Sequence variants of a nanobody designed against the RimM PRC barrel domain

The target was the PRC barrel domain of ribosome maturation factor RimM from Thermotoga maritima.

Target sequence: EDEYYFYEILDCDVFYESGENVGKVVDIIETGSNDVLVVRKKKKETLIPMTKDCIVEIDKGAKKIIAKEMEWI

Starting nanobody, numbered sequentially rather than by an antibody scheme: QWQLVESGGGLVQAGGSLRLSCTASGFTFPIHVMGWYRQTAGNEREWVAFISDDGATLYADSVKGRFTISRDNAKNTVYLQMNSLKPEDTAVYYCAAKLYGRRGKPHWGQGTPVTVSS

Predicted complex (target, then binder):
Amino acid sequence: EDEYYFYEILDCDVFYESGENVGKVVDIIETGSNDVLVVRKKKKETLIPMTKDCIVEIDKGAKKIIAKEMEWI
Amino acid sequence: QWQLVESGGGLVQAGGSLRLSCTASGFTFPIHVMGWYRQTAGNEREWVAFISDDGATLYADSVKGRFTISRDNAKNTVYLQMNSLKPEDTAVYYCAAKLYGRRGKPHWGQGTPVTVSS
């Protein structure tokens, strides 16, 4: 299950609700609670926790994830 | 054999500050993400902050605005500046390292205890 989940999410394209392309999932941090996606576009990475507050939709068939735009510090 | 060596823990009064550091060595593959977890007695280990080798950060809500994570890629060292400490921050703090694209939980250090007295 974890192995299957990992490969289903890896390489998904991530967009904010605005339609802005955040990048592609290149890594996943397995935390024991909410996993954290590492999303890369060119030389910029964004860390996105897989929570209801951060993730709007996951479409495994389209390899697409919609995330809420959040402020990072 | 790989190592993660934490330092900087100790006893501090509420409102005070500590700076933790952790140096990684002996890894045969590049380290993508470094970070910190903490564990209180009788509870599960919880993540606190992460930083990628590109400098992207993520903080747990409980520490946001008070803790700052930073990283020196040349030294494979991660730091956690902990300000405005509260008694509920008392825990053993563990350094963590996640290799690029590898499945599984992060590699863990031995931990450094932090006690915040009221």

Every structure and effect on binding was predicted by computation, not measured.

The first trial combined Val33 to Leu in CDR1, Ser52 to Pro in CDR2 and Lys98 to Ala in CDR3, and ranked worse than its parent, the starting nanobody. Val33 had rested against target Ile29, Ser52 had hydrogen-bonded to target Glu45, and Lys98 had formed a salt bridge with target Asp27. Proline and alanine cannot supply those polar interactions, but the variant could not be placed reliably, and no single edit could be blamed.

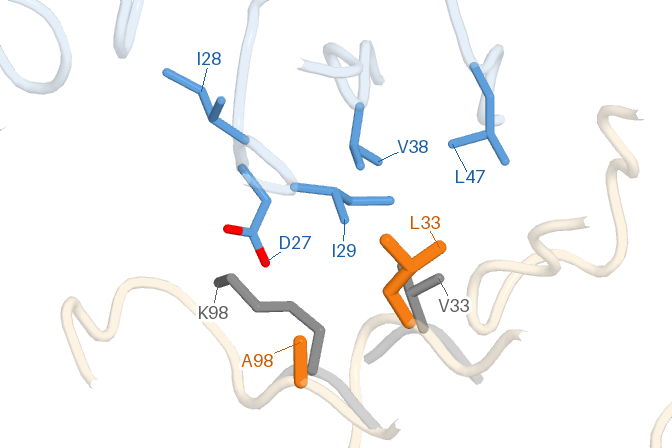
Val33 to Leu and Lys98 to Ala overlaid on the parent's pose, with old side chains in gray, new ones in orange, and target Asp27, Ile28, Ile29, Val38 and Leu47 in blue. Each close-up shows one of several predicted models, with close polar atoms joined by dashes; a bond that most other predictions lack is treated as absent in the text.

Tyr59 to Ser in CDR2 was predicted to be neutral and was not kept. Neither side chain made steady contact with the target. Elsewhere, binder Arg103 lost its hydrogen bond and packing with target Tyr7, apparently at little cost.

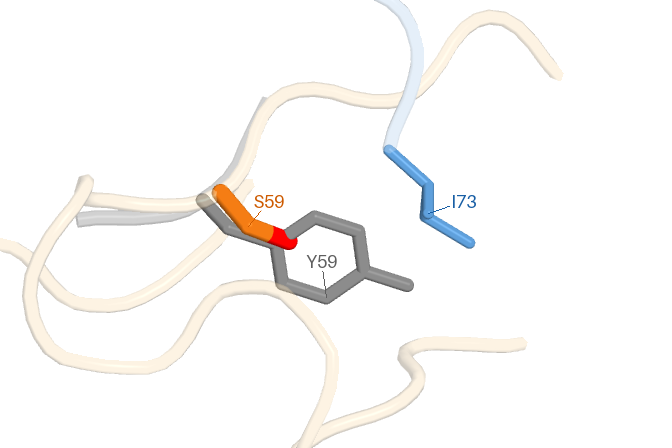
Tyr59 to Ser, shown with target Ile73.

Val33 to Ile, made with the CDR3 edits Gly104 to Tyr and Pro106 to Tyr, was predicted to be deleterious. In the parent, Val33 lay against target Ile29, the Gly104 backbone hydrogen-bonded to target Glu30, and Pro106 grazed both target residues. The added bulk may have crowded this stretch, though no dependable model of the complex emerged.

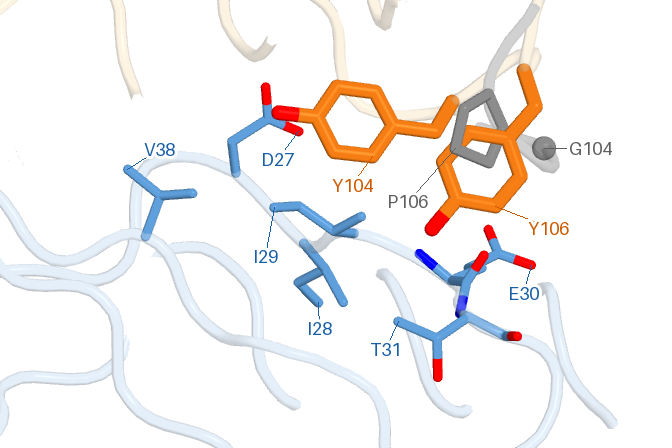
Gly104 to Tyr and Pro106 to Tyr overlaid on the parent's pose, with target Asp27 through Thr31 and Val38.

With Val33 to Arg alone, predicted affinity fell. Valine had offered target Ile29 a compact hydrophobic partner. A long, charged side chain probably suited that surface poorly, although its placement remained uncertain.

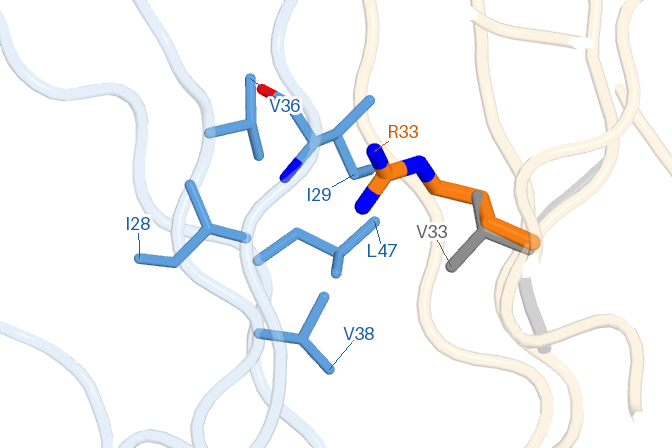
Val33 to Arg overlaid on the parent's pose, near target Ile28, Ile29, Val36, Val38 and Leu47.

The next trial joined Tyr59 to Val with Leu99 to Arg and Arg103 to Trp in CDR3, and it ranked worse. Tyr59 had made no steady contact and Leu99 had only brushed target Asp27, whereas Arg103 had formed a salt bridge with target Glu3 and lain against target Phe6 and Tyr7. Losing that arginine was a plausible cause, but the edits were not separated and the new binding mode was unresolved.

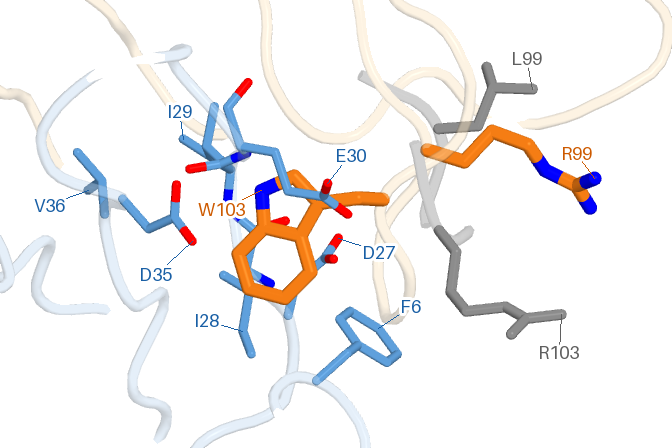
Arg103 to Trp and Leu99 to Arg overlaid on the parent's pose, with target Phe6, Asp27 through Glu30, Asp35 and Val36.

Pro106 to Leu was predicted to be harmful. The proline's marginal contact with target Ile29 and Glu30 did not explain this, and the variant had no well-defined bound position. Proline's rigid ring may have helped to shape CDR3.

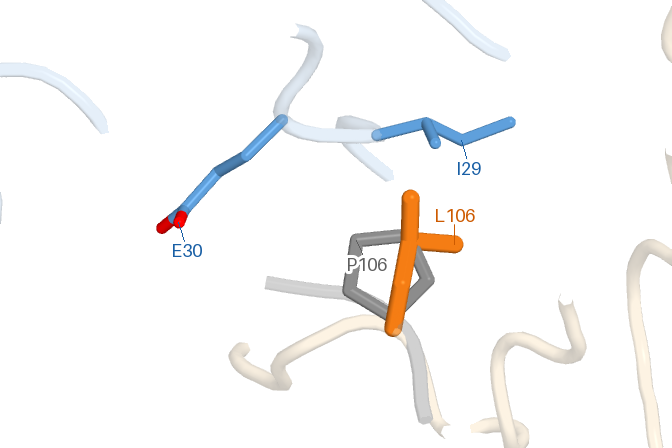
Pro106 to Leu beside target Ile29 and Glu30.

Val33 to Phe ranked worse than the parent. No trustworthy arrangement replaced the valine's packing against target Ile29. Since phenylalanine is also hydrophobic, the result suggested a limit on size, consistent with the arginine variant and the combinations containing leucine or isoleucine.

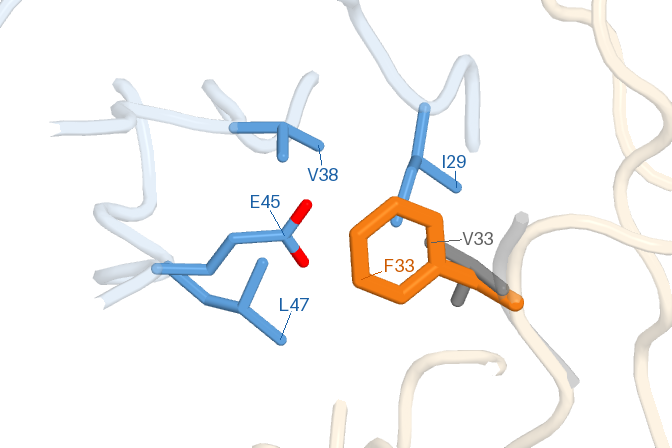
Val33 to Phe among target Ile29, Val38, Glu45 and Leu47.

Gly101 to Tyr in CDR3 was predicted to be harmless, and the parent stayed unchanged. Glycine had skimmed target Val26 and Asp27, and tyrosine skimmed only Asp27, so the ring seemed to find room without finding a partner. Binder Arg103 again lost its hydrogen bond to target Tyr7.

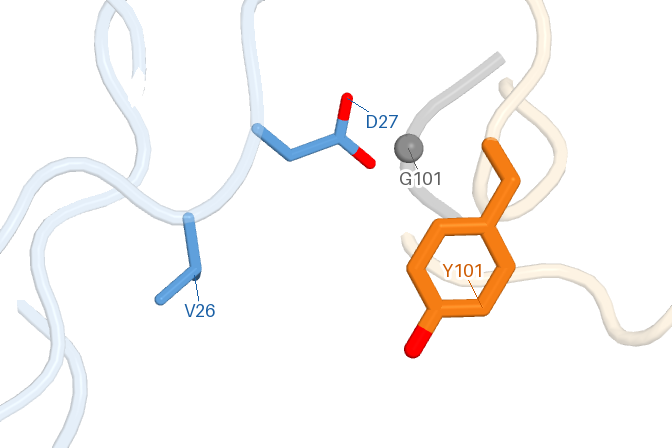
Gly101 to Tyr near target Val26 and Asp27.

After His32 to Gln in CDR1, predicted affinity fell. The histidine had hydrogen-bonded to target Asp27 and Glu45 while packing against both and against target Val38. Glutamine can also form hydrogen bonds, so the ring's shape and rigidity may have mattered, but the new contacts could not be established.

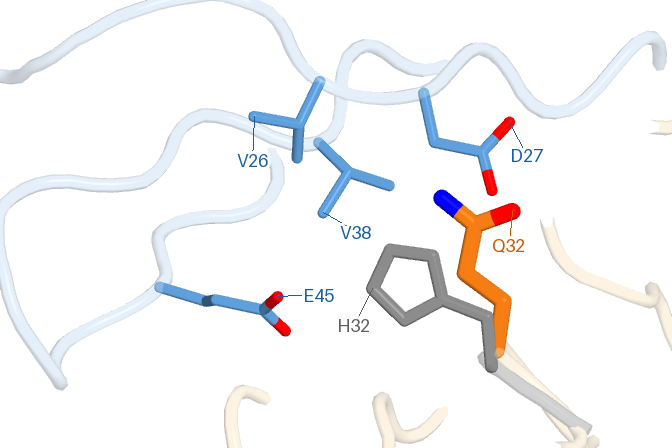
His32 to Gln overlaid on the parent's pose, with target Val26, Asp27, Val38 and Glu45.

Leu58 to Phe in CDR2 was predicted to be deleterious. Leucine had nestled against a hydrophobic patch of target Val36, Leu47, Pro49 and Trp72. The variant gave no convincing complex, perhaps because a larger, flat ring fitted the patch less well than a branched chain.

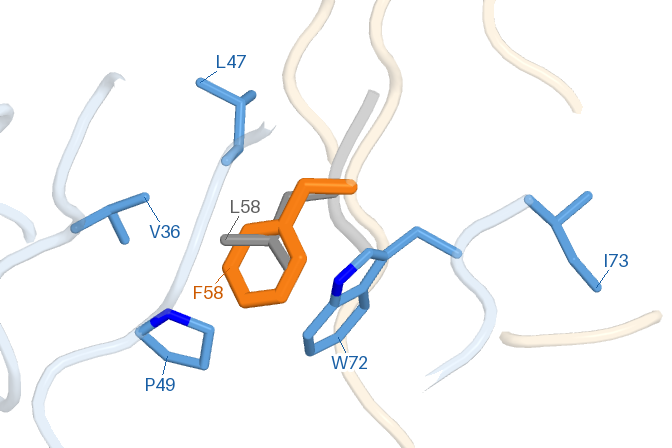
Leu58 to Phe with target Val36, Leu47, Pro49, Trp72 and Ile73.

Arg102 to Ser in CDR3 ranked far better, and this variant became the parent. Arginine had only grazed target Asp27, and serine made similarly faint contact with target Asp27, Ile28 and Glu30. However, binder Lys98 gained a hydrogen bond to the backbone of target Ile28 and packing against target Ile28 and Ile29, while binder Arg103 let go of target Tyr7. The benefit therefore appeared indirect, with the small side chain perhaps letting the loop settle more favorably.

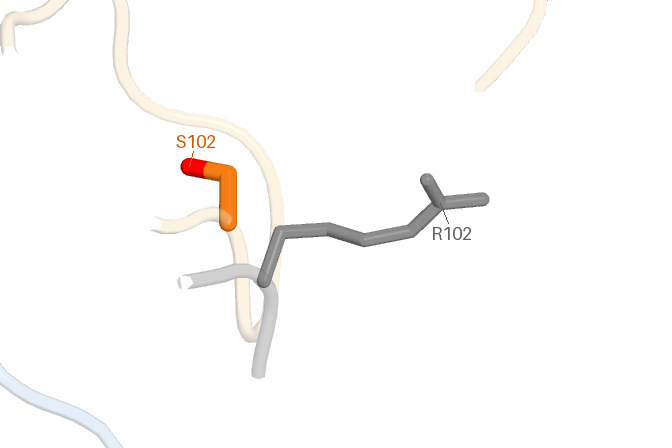
Arg102 to Ser, with no target residue close enough to be drawn.

Predicted affinity fell sharply with Ser102 to Asp. Of serine's light contacts, only that with target Asp27 remained, and binder Lys98 lost its hydrogen bond and packing with target Ile28. A carboxylate may have been unwelcome near this acidic surface. Since arginine had also ranked below serine, a small, uncharged residue seemed to suit the position.

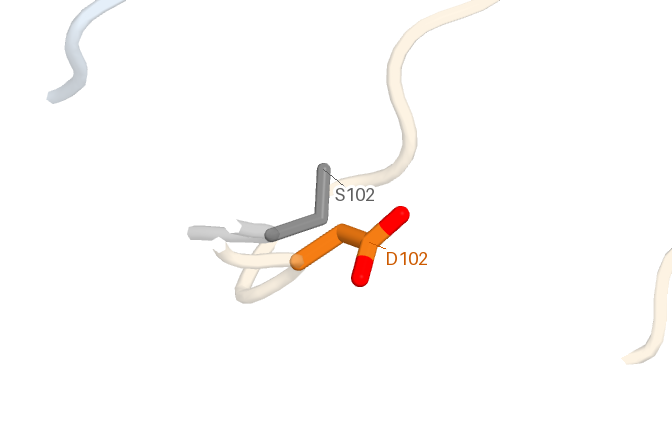
Ser102 to Asp, with no target residue near enough to appear.

Ser52 to Thr and Ala56 to Gly in CDR2, combined with Pro106 to Leu, were predicted to be strongly harmful. Ser52 had hydrogen-bonded to target Glu45, and Ala56 had leaned on the same residue, offering a methyl group that glycine lacks. The new interface could not be modelled with confidence. Pro106 to Leu had already ranked worse alone, but its share of this larger loss was unknown.

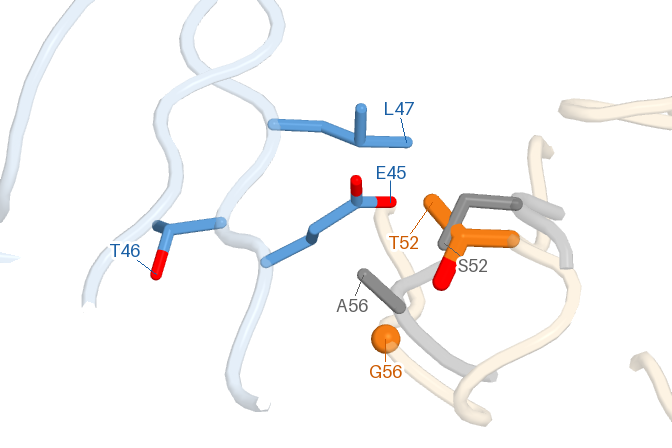
Ala56 to Gly and Ser52 to Thr beside target Glu45, Thr46 and Leu47.

Asp54 to Ser in CDR2 was predicted to be beneficial and was carried forward alongside Ser102. Aspartate had held a negative charge close to target Glu45. Serine kept the packing against that glutamate and hydrogen-bonded to it, so the gain probably came from exchanging repulsion for a compatible hydroxyl group.

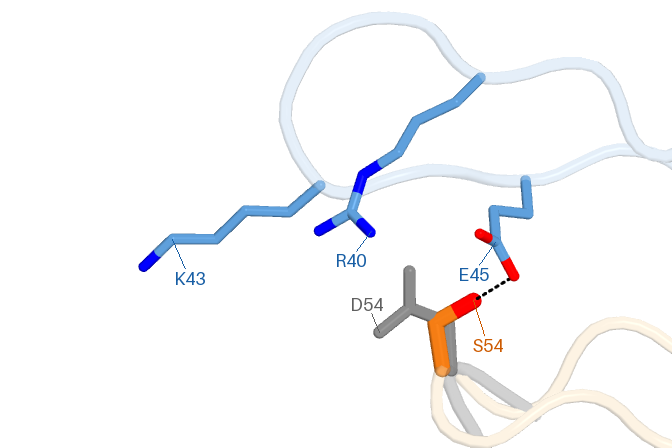
Asp54 to Ser with target Arg40, Lys43 and Glu45.

A trial of His32 to Gln, Ser52 to Thr and the CDR3 edit Tyr100 to Arg ranked far worse than this new parent. His32 had linked target Asp27 and Glu45, Ser52 had also bonded to that glutamate, and Tyr100 had lightly touched target Asp27 and Arg40. The variant's position on the target was uncertain. The earlier single edit made loss of the histidine a likely contributor, without clearing the other edits.

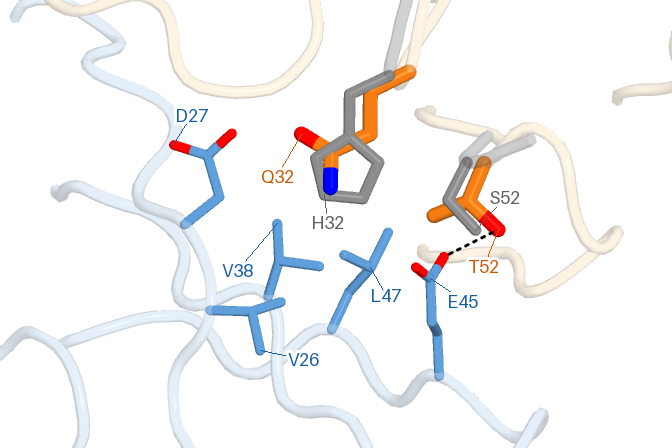
His32 to Gln and Ser52 to Thr with target Val26, Asp27, Val38, Glu45 and Leu47.

Gly104 to Arg was predicted to be deleterious. Like glycine, arginine hydrogen-bonded through its backbone to target Glu30, and it added a salt bridge with target Asp35 and packing against target Phe6, Ile28 and Glu30. Binder His32 and Tyr37 also gained contacts. However, binder Lys98 lost its hold on target Ile28, and the backbone of binder Gly101 lost a hydrogen bond to target Asp27. The new contacts apparently did not repay the disturbance to the rest of CDR3.

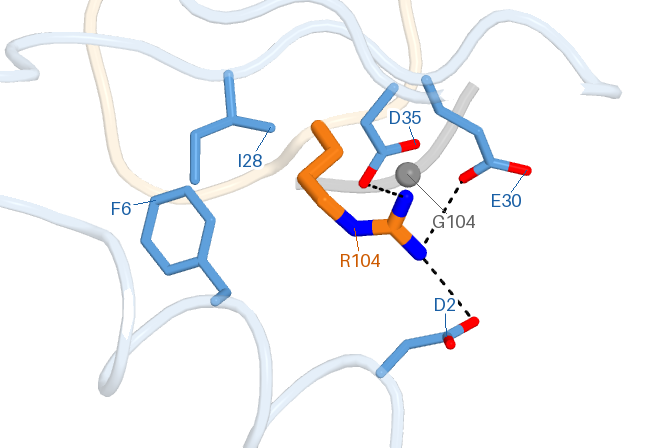
Gly104 to Arg, with the parent overlaid on the new pose, near target Asp2, Phe6, Ile28, Glu30 and Asp35.

With Gly101 to Glu, predicted affinity fell steeply. The backbone hydrogen bond to target Asp27 disappeared, and glutamate found no lasting partner. Binder Lys98 lost its contacts with target Ile28 and binder Ser54 its packing against target Glu45, although binder Phe50 gained contact with target Val36. Tyrosine had been tolerated here in an earlier parent, so charge repulsion was a likelier cause than bulk.

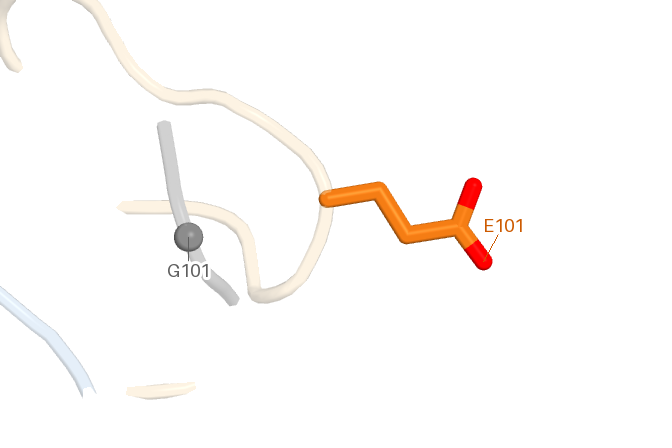
Gly101 to Glu, with the parent overlaid on the new pose and no target residue close enough to be drawn.

Phe29 to Asp in CDR1, Ser52 to Thr and Gly101 to Arg were together predicted to be helpful and were kept. Arg101 retained glycine's backbone hydrogen bond to target Asp27 and added a salt bridge with target Asp11, a hydrogen bond to the backbone of target Val26 and packing against target Leu10. Thr52 preserved the hydrogen bond to target Glu45 and added packing against it and target Leu47. Neither residue at binder position 29 made steady contact. Nearby, binder Tyr100 came to rest against target Val26, while binder Lys98 lost its packing with target Ile28. The arginine offered an attractive explanation, but none of these edits was tested alone.

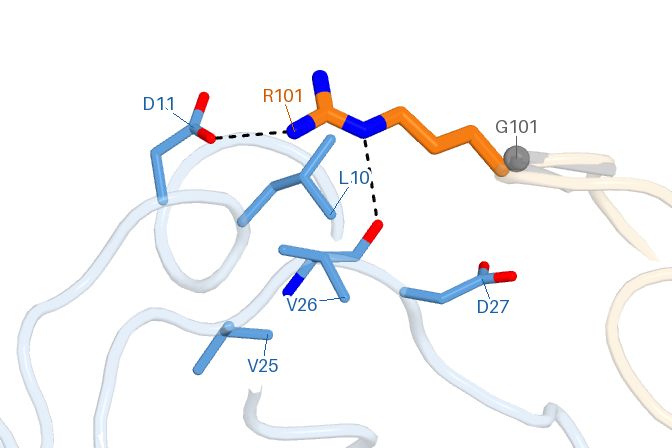
Gly101 to Arg with target Leu10, Asp11, Val25, Val26 and Asp27.

This variant was the best overall. It carried Phe29 to Asp, Ser52 to Thr, Asp54 to Ser, Gly101 to Arg and Arg102 to Ser, ranked far better than the starting nanobody, and had a confidently predicted interface.

Final nanobody: QWQLVESGGGLVQAGGSLRLSCTASGFTDPIHVMGWYRQTAGNEREWVAFITDSGATLYADSVKGRFTISRDNAKNTVYLQMNSLKPEDTAVYYCAAKLYRSRGKPHWGQGTPVTVSS

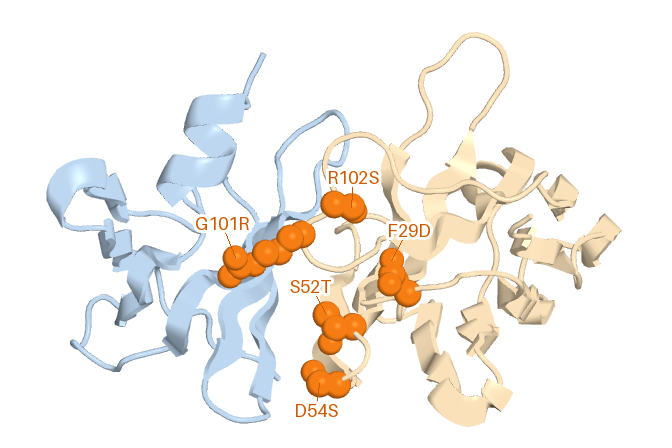
The final complex, with the target in pale blue, the binder in pale orange and side chains that differ from the start as orange spheres.

Overall, the predictions favored a binder that met the target's acidic residues with hydrogen-bond donors and well-placed positive charges. Binder His32 spanned target Asp27 and Glu45, small hydroxyl side chains at binder positions 52 and 54 engaged that glutamate, and binder Lys98 and Arg101 paired with target Asp27 and Asp11, respectively. Hydrophobic contact came from binder Val33, Phe50 and framework Trp47 around target Ile29 and Thr31, and from binder Leu58 on target Val36, Leu47 and Pro49. Within CDR3, the predictions favored a small, uncharged residue at 102, glycine at 104 and proline at 106, with Arg103 lying against target Phe6 and pairing with target Glu30 in the final model.

The predictions disfavored acidic side chains at binder positions 54, 101 and 102, larger ones at 33 and 58, and glutamine in place of His32. Positive charge was no general remedy, since arginine ranked below smaller residues at 33, 102 and 104. Added contacts appeared useful only when CDR3 kept its hydrogen bonds to the target strand at Asp27 and Ile28.